# A helical minibinder against a DUF1905 domain protein

The starting design is a helical minibinder of 69 residues, and the predictions find no reliable way for it to sit on its target, a DUF1905 domain-containing protein from Flavobacteriaceae. All structures and binding effects here come from computation, not from experiment.

Target sequence: MLKSKKYEVSKEGPYFVILPEALAEQFLNAGHKRARVVASFNKKEISFHAAIRKIKGVYRMMFSKQHQKELGMCPSDYFTIQFFENTTKYGVEMPEELEAVLESDLEFMEAFQTLTDGKKRNLIYTIKRYKSSQTKIDKAITISENLKRGIVDQRLWIKPV

Starting design: SDEELMREIKRLIKELARLAEEMAREGKSPTLVRAADYIIEQFEKYGERLNKENTLKLIKEVLEEMREQ

Here is the predicted structure of the unmutated complex.
Amino acid sequence: MLKSKKYEVSKEGPYFVILPEALAEQFLNAGHKRARVVASFNKKEISFHAAIRKIKGVYRMMFSKQHQKELGMCPSDYFTIQFFENTTKYGVEMPEELEAVLESDLEFMEAFQTLTDGKKRNLIYTIKRYKSSQTKIDKAITISENLKRGIVDQRLWIKPV
Amino acid sequence: SDEELMREIKRLIKELARLAEEMAREGKSPTLVRAADYIIEQFEKYGERLNKENTLKLIKEVLEEMREQ
């Protein structure tokens, strides 16, 4: 399984981290445009998935304000990253609760599979934002009901019928 | 084995139904009661076609949440 060494990085503006060239090229040359990222600051560690983007000759990844808050860092702080091979199908980790609902509801699974990859990721992100398993399961069921009714507008997915 | 998993699913479905009925009667946790009813409906609809490991996992997650109420 591909993994990088650890690199010290800092934010570029509110949304990005500049990636060391060696790190980005290691993954891109192995055919990985997305990676699982482990970020550490002081004694805190978080994990997320990110795309490796090259913009004006410089490699970047998105680093959200939420991740910054979870890591307990200020925008000017330096922090450590390490990349791991992305093994997820959609470039984002499927929540346990969503997977369980999908695999327990064949009509939901069929509807999910007709979605574009972008919509699949958005559905996954929608579930991931809730804290409790109870809420994740409830929202997954609600999305199932809406998809079965043919509702494909993701703004309406979490609305009770 | 699949037989052992299905046996455990059937056993836990009965417990899920009992707890959901009790919670509904007490006006507790409508979201958990809804989840329980959904699981029971999927089991009745699909039976042996369900992914047994993931179905068992879902049942256990909901039961755990219900017992914390």

Each mutant is made from the running best and compared with it. Residues belong to the binder unless identified as the target's.

## Helix 2 and the far end of helix 3

The first mutant carries Q42N in helix 2, where Gln42 has no contacts that can be assigned. With this replacement, predicted binding goes up, and the mutant becomes the running best. Asn42 hydrogen-bonds to the backbone of target Ser104 and rests against target Ser104 and Asp105. Its side chain is one methylene shorter, which may let the helix settle closer.

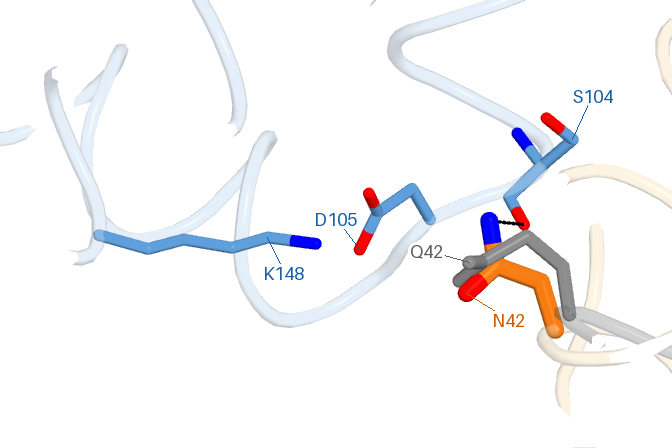
Q42N beside target Ser104, Asp105 and Lys148, with the old side chain gray, the new one orange and target residues blue. Each close-up shows one of several predicted models, with close polar atoms joined by dashes; the text follows the consensus of the predictions, so the two can differ.

Next, N42Q reverses that replacement while Y46H changes a tyrosine that lies against target Asp105 and Leu106 and hydrogen-bonds to the backbone of target Glu107. With the running best as the baseline, the pair sharply lowers predicted affinity. The binder again has no dependable placement. Restoring glutamine could be enough to explain this, so the histidine cannot be judged.

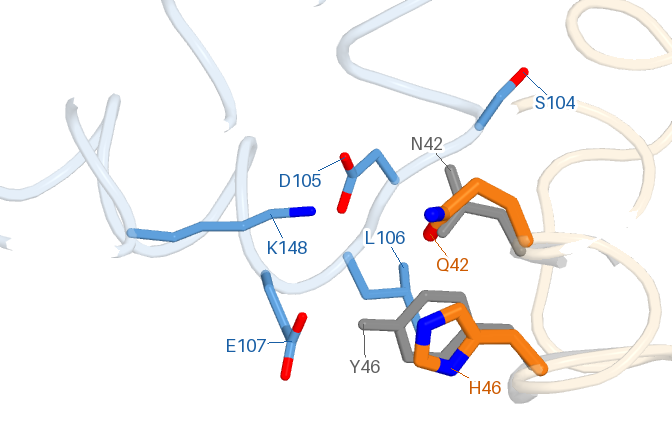
N42Q and Y46H with target Ser104, Asp105, Leu106 and Glu107.

T31S in helix 2 comes with E65L in helix 3. Thr31 touches target Gln134 and Asp138, while Glu65 touches that same glutamine and hydrogen-bonds to its backbone. Note that the pair is expected to strengthen the complex, so both are carried forward. Ser31 now hydrogen-bonds to target Gln134, Leu65 leans on it, and Tyr38 gains a hydrogen bond to target Ser144. The new bonds may help, as may removing a carboxylate near an acidic surface, but neither replacement is isolated.

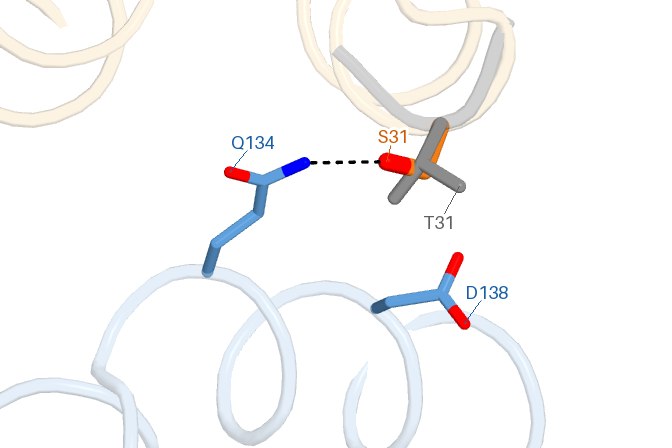
T31S with target Gln134 and Asp138.

## Arg34, the loop and the start of helix 3

R34H is paired with N51K. Arg34 forms salt bridges with target Asp138 and Glu145, hydrogen-bonds to target Thr142 and that aspartate's backbone, and lies along target Ile141. Asn51, in the loop, touches target Glu103. The computed effect is strongly unfavorable, and no clear binding mode survives. Histidine is short and mostly neutral, so it probably cannot sustain the arginine's network, though Lys51 may contribute.

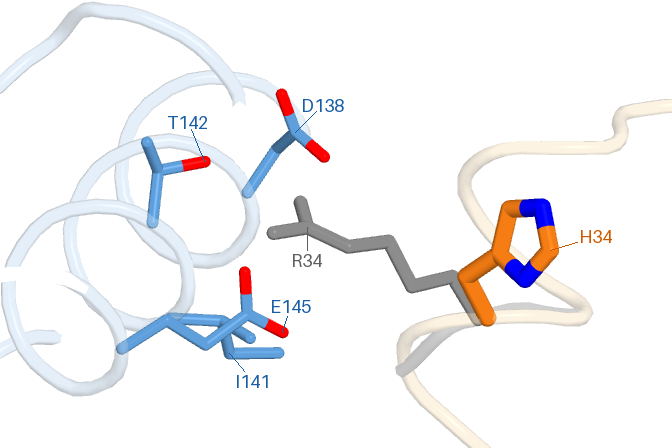
R34H laid onto the earlier design's pose, with target Asp138, Ile141, Thr142 and Glu145.

E53K and N54G alter the start of helix 3, where Glu53 makes no lasting contact and Asn54 rests on target Glu103. Predicted binding goes up a great deal, and both replacements join the running best. Lys53 also lacks a steady partner, and Gly54 only grazes target Ala100, Glu103 and Ser104.

Elsewhere, Asn42 and Tyr46 gain hydrogen bonds to target Asp105, and Lys45 approaches the like charge of target Lys148. Tyr38 loses its bond to target Ser144, and Leu50 leaves target Ser104. The charge reversal may suit this acidic face, or the binder may settle slightly differently, but the credit cannot be divided.

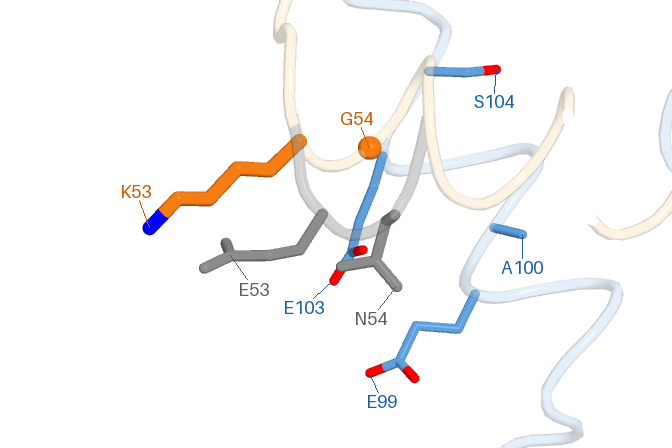
N54G and E53K with target Glu99, Ala100, Glu103 and Ser104.

## The central face of helices 2 and 3

Y38F removes the hydroxyl from Tyr38, which hydrogen-bonds to target Asp105 and nestles among target Val101, Asp105 and Ile141. Against the running best, it greatly lowers modelled affinity. Phe38 now meets a different patch, target Phe16, Ile55, Met62 and Glu103, and Asn42 loses its bond to target Asp105. Since nothing else is replaced, the hydroxyl seems to hold the ring in place.

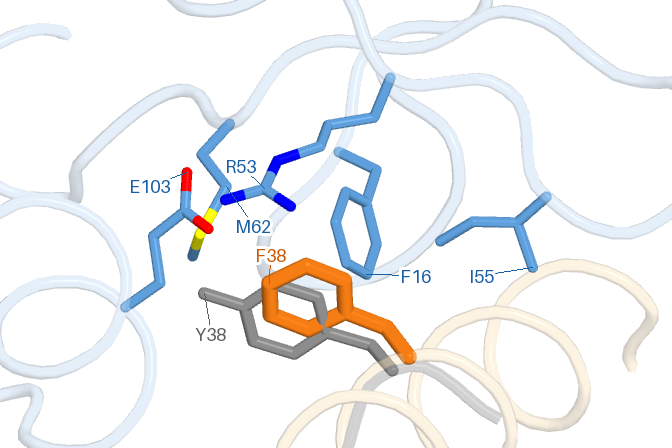
Y38F with the old binder laid onto the new pose, near target Phe16, Ile55, Met62 and Glu103.

G54N and L65M replace the glycine that skims target Ala100, Glu103 and Ser104 and the leucine that lies on target Ser133 and Gln134. This mutant is expected to weaken the complex severely. Its position on the target is uncertain, so contacts cannot show which replacement is responsible.

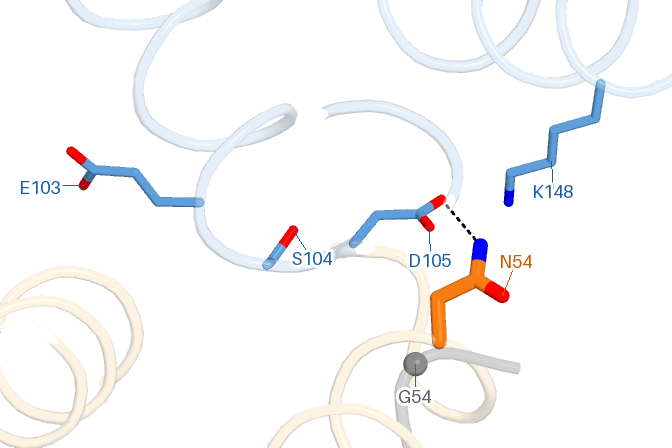
G54N with target Glu103, Ser104, Asp105 and Lys148.

R34W changes only the arginine that bridges target Asp138 and Glu145. The predicted effect is highly unfavorable, with no settled arrangement for the complex. An indole offers surface but neither the positive charge nor the several hydrogen-bond donors of arginine, which this site appears to need.

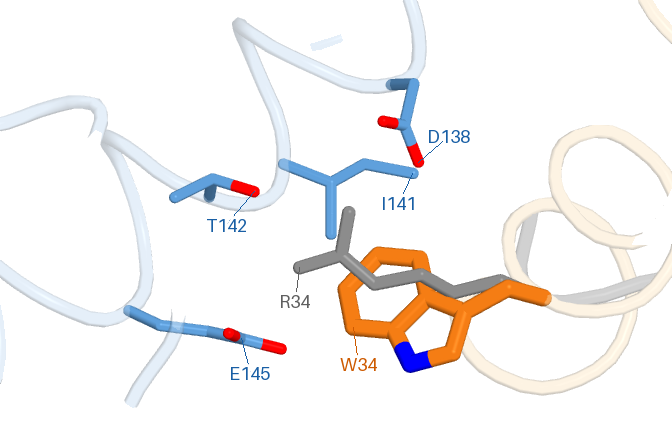
R34W laid onto the earlier design's pose, with target Asp138, Ile141, Thr142 and Glu145.

## The acidic rim and its neighbors

E61L replaces a helix 3 glutamate that just brushes target Glu96, Glu97, Ala100 and Ile137. Predicted binding stays about where it is, and the running best is kept. Leu61 brushes the same residues, probably too lightly to bury much surface. The bond from Asn42 to target Asp105 goes, but so does the close approach of Lys45 to target Lys148.

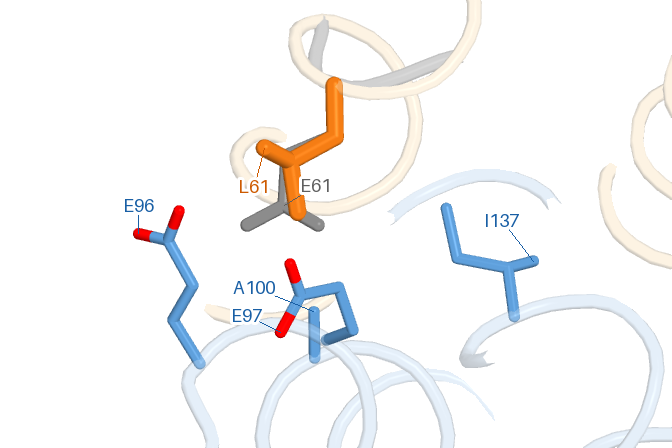
E61L with target Glu96, Glu97, Ala100 and Ile137.

K45E and R49P change a lysine that forms a salt bridge with target Glu107 and a loop arginine resting on target Leu106. Relative to the running best, they lower computed affinity steeply, and the binder cannot be placed with confidence. Glu45 could repel the lysine's former partner, and proline could distort the loop.

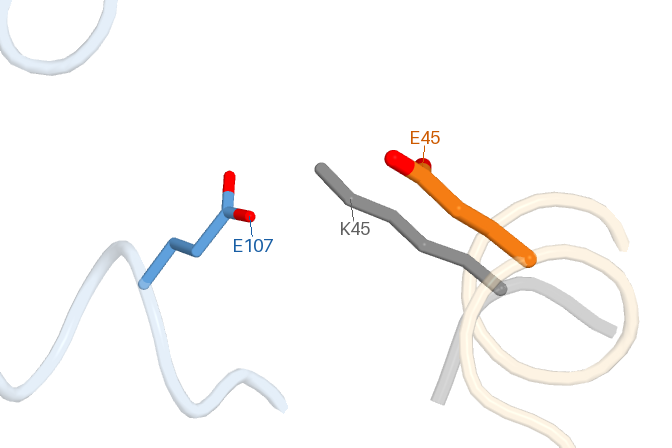
K45E laid onto the earlier design's pose, with target Glu107.

S29N, at a loop serine that scarcely reaches target Gln134, comes with Y38F, which again removes the hydroxyl bonded to target Asp105. Note that the complex is expected to be much weaker. No reliable pose emerges. Because Y38F is costly alone, this says little about Asn29.

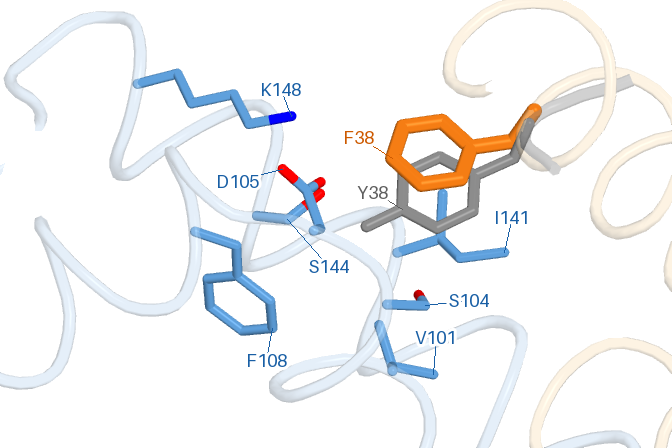
Y38F laid onto the earlier design's pose, with target residues including Val101, Asp105, Phe108 and Ile141.

## Along helix 3 and across to helix 2

G54A adds a methyl to the glycine near target Glu103, and L65E restores glutamate where leucine meets target Ser133 and Gln134. The modelled effect is very unfavorable. The binder sits differently, with Ala54 against target Asp105 and Glu65 without a steady partner. Lost leucine packing and added negative charge are plausible causes, although alanine may share the blame.

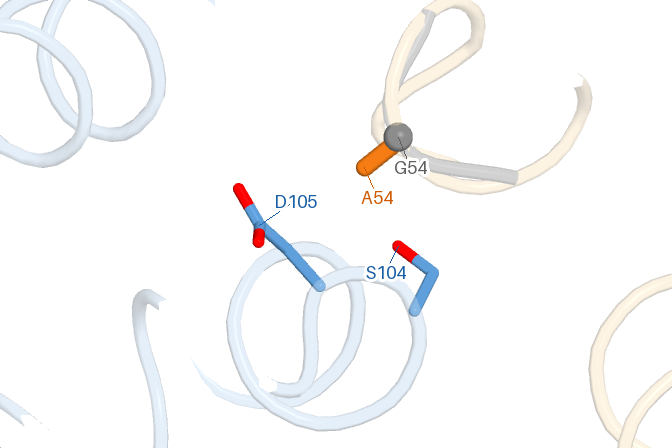
G54A with the old binder laid onto the new pose, beside target Ser104 and Asp105.

R34Y and L58Y replace the arginine paired with target Asp138 and Glu145 and a leucine tucked among target Val101, Ala100, Ser104 and Ile137. Predicted binding goes far down, leaving no well-defined complex. Tyrosine may be too large at position 58, but losing Arg34 could account for the whole result.

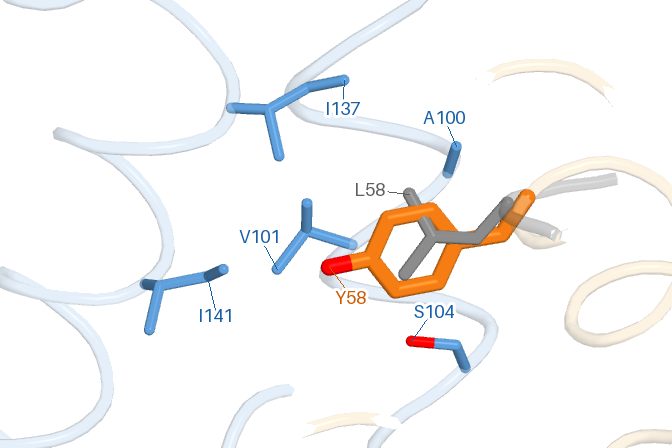
L58Y laid onto the earlier design's pose, with target Ala100, Val101, Ser104, Ile137 and Ile141.

G54Q is combined with M66I. Gly54 makes only glancing contacts around target Glu103, and Met66 makes none that persist. The pair keeps predicted affinity near baseline and is not carried forward. Gln54 lies against target Glu99, Ala100 and Glu103. Other contacts are traded: Tyr38 regains its bond to target Ser144, for example, while Tyr46 loses its bond to target Asp105. Position 54 can evidently hold a long side chain, so small size alone does not explain the earlier results there.

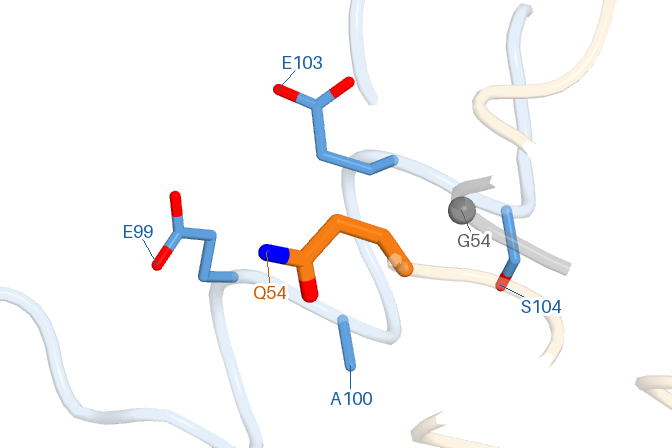
G54Q with target Glu99, Ala100, Glu103 and Ser104.

Y46E and K57E replace the tyrosine that hydrogen-bonds to target Asp105 and the backbone of target Glu107, and the lysine that pairs with target Glu99. They are expected to weaken the complex greatly. Glu46 has no stable contact, Glu57 grazes target Ser64, and binder Glu64 forms a salt bridge with target Arg53. The two new carboxylates probably push the binder away from its acidic site.

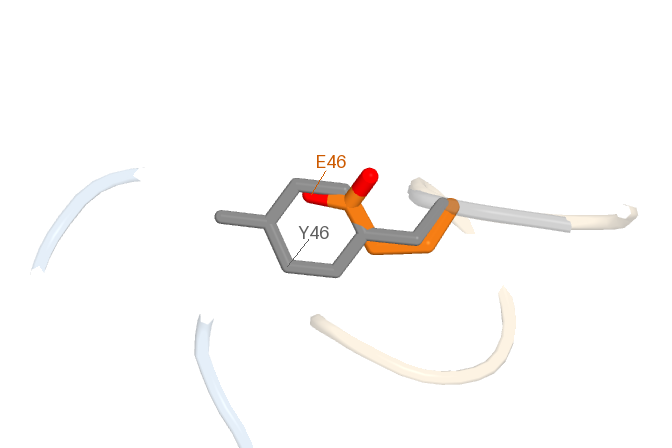
Y46E with the old binder laid onto the new pose, where no target residue is close enough to be drawn.

E61K reverses the charge of the glutamate at the fringe of target Glu96 and Glu97. The computed effect is roughly neutral, so Glu61 stays. Lys61 forms a salt bridge with target Glu96, and Lys57 gains one with target Glu103. However, Asn42 loses its bond to target Asp105 and Tyr46 its packing against target Glu107, so gains and losses may cancel.

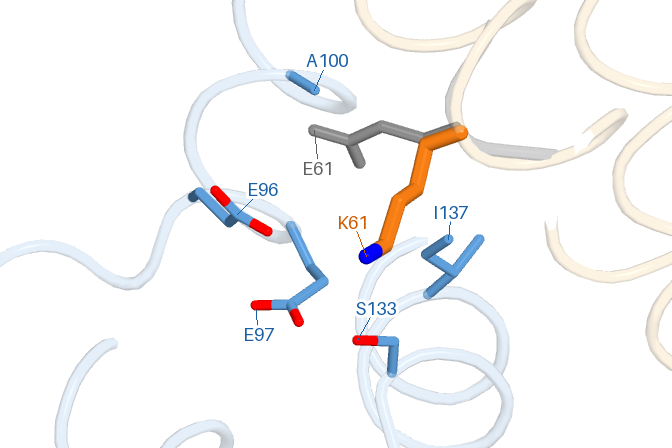
E61K with target Glu96, Glu97, Ala100, Ser133 and Ile137.

L32Y and K57Y replace a leucine touching target Gln134 and the lysine that bridges to target Glu99 and rests on target Ala100. Predicted binding goes down. Tyr32 still touches target Gln134, while Tyr57 hydrogen-bonds to target Glu96 and lies against it and target Ala100. Giving up a salt bridge may be the cost, though Tyr32 could also matter, since neighboring Ser31 parts from target Asp138.

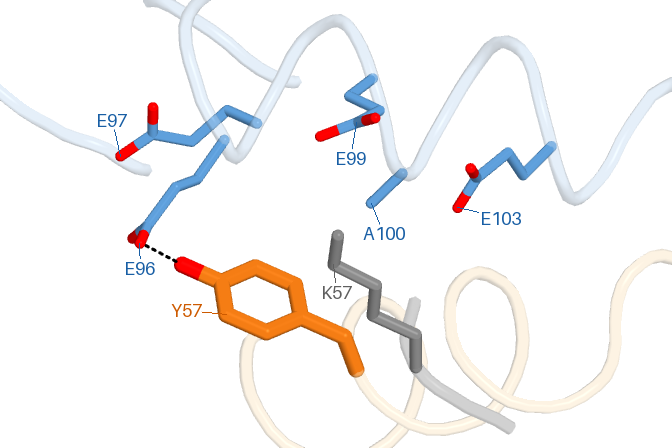
K57Y with target Glu96, Glu97, Glu99, Ala100 and Glu103.

## The whole interface

The best design overall carries T31S, Q42N, E53K, N54G and E65L. It is predicted to bind far better than the start, and its interface is modelled with confidence.

Final design: SDEELMREIKRLIKELARLAEEMAREGKSPSLVRAADYIIENFEKYGERLNKKGTLKLIKEVLELMREQ

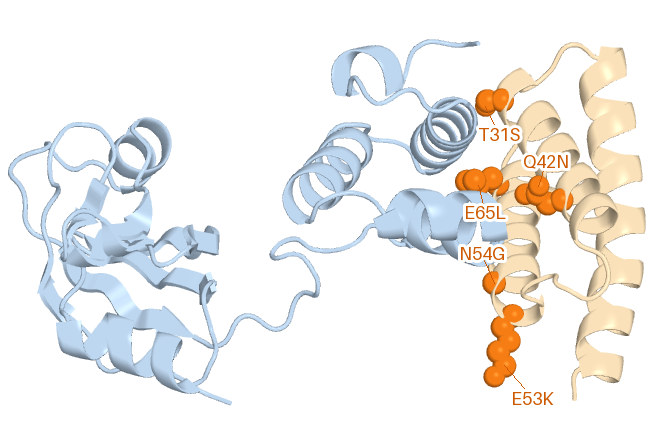
The final complex, with the target pale blue, the binder pale orange and side chains that differ from the start as orange spheres.

The predictions favor a binder that lays helices 2 and 3 across the target's acidic helical face. On helix 2, they favor arginine at 34 to engage target Asp138 and Glu145, and tyrosine at 38 with its hydroxyl on target Asp105. Tyr46 and the short amide of Asn42 bond to the same aspartate, although the Asn42 bond can be traded away at little predicted cost.

On helix 3, Leu58 covers the nonpolar patch around target Val101 and Ile137, while Leu65 joins Ser31 and Leu32 around target Gln134. Lys45 and Lys57 meet target glutamates at the rim, and Lys53 with Gly54 is favored as a pair. Evidence for these positions comes from contacts and double replacements, so it is less direct. Position 61 accepts glutamate, leucine or lysine about equally.

The predictions disfavor aromatic replacements for Arg34, removal of the Tyr38 hydroxyl, glutamine at 42, and mutants that put new carboxylates against this already negative surface.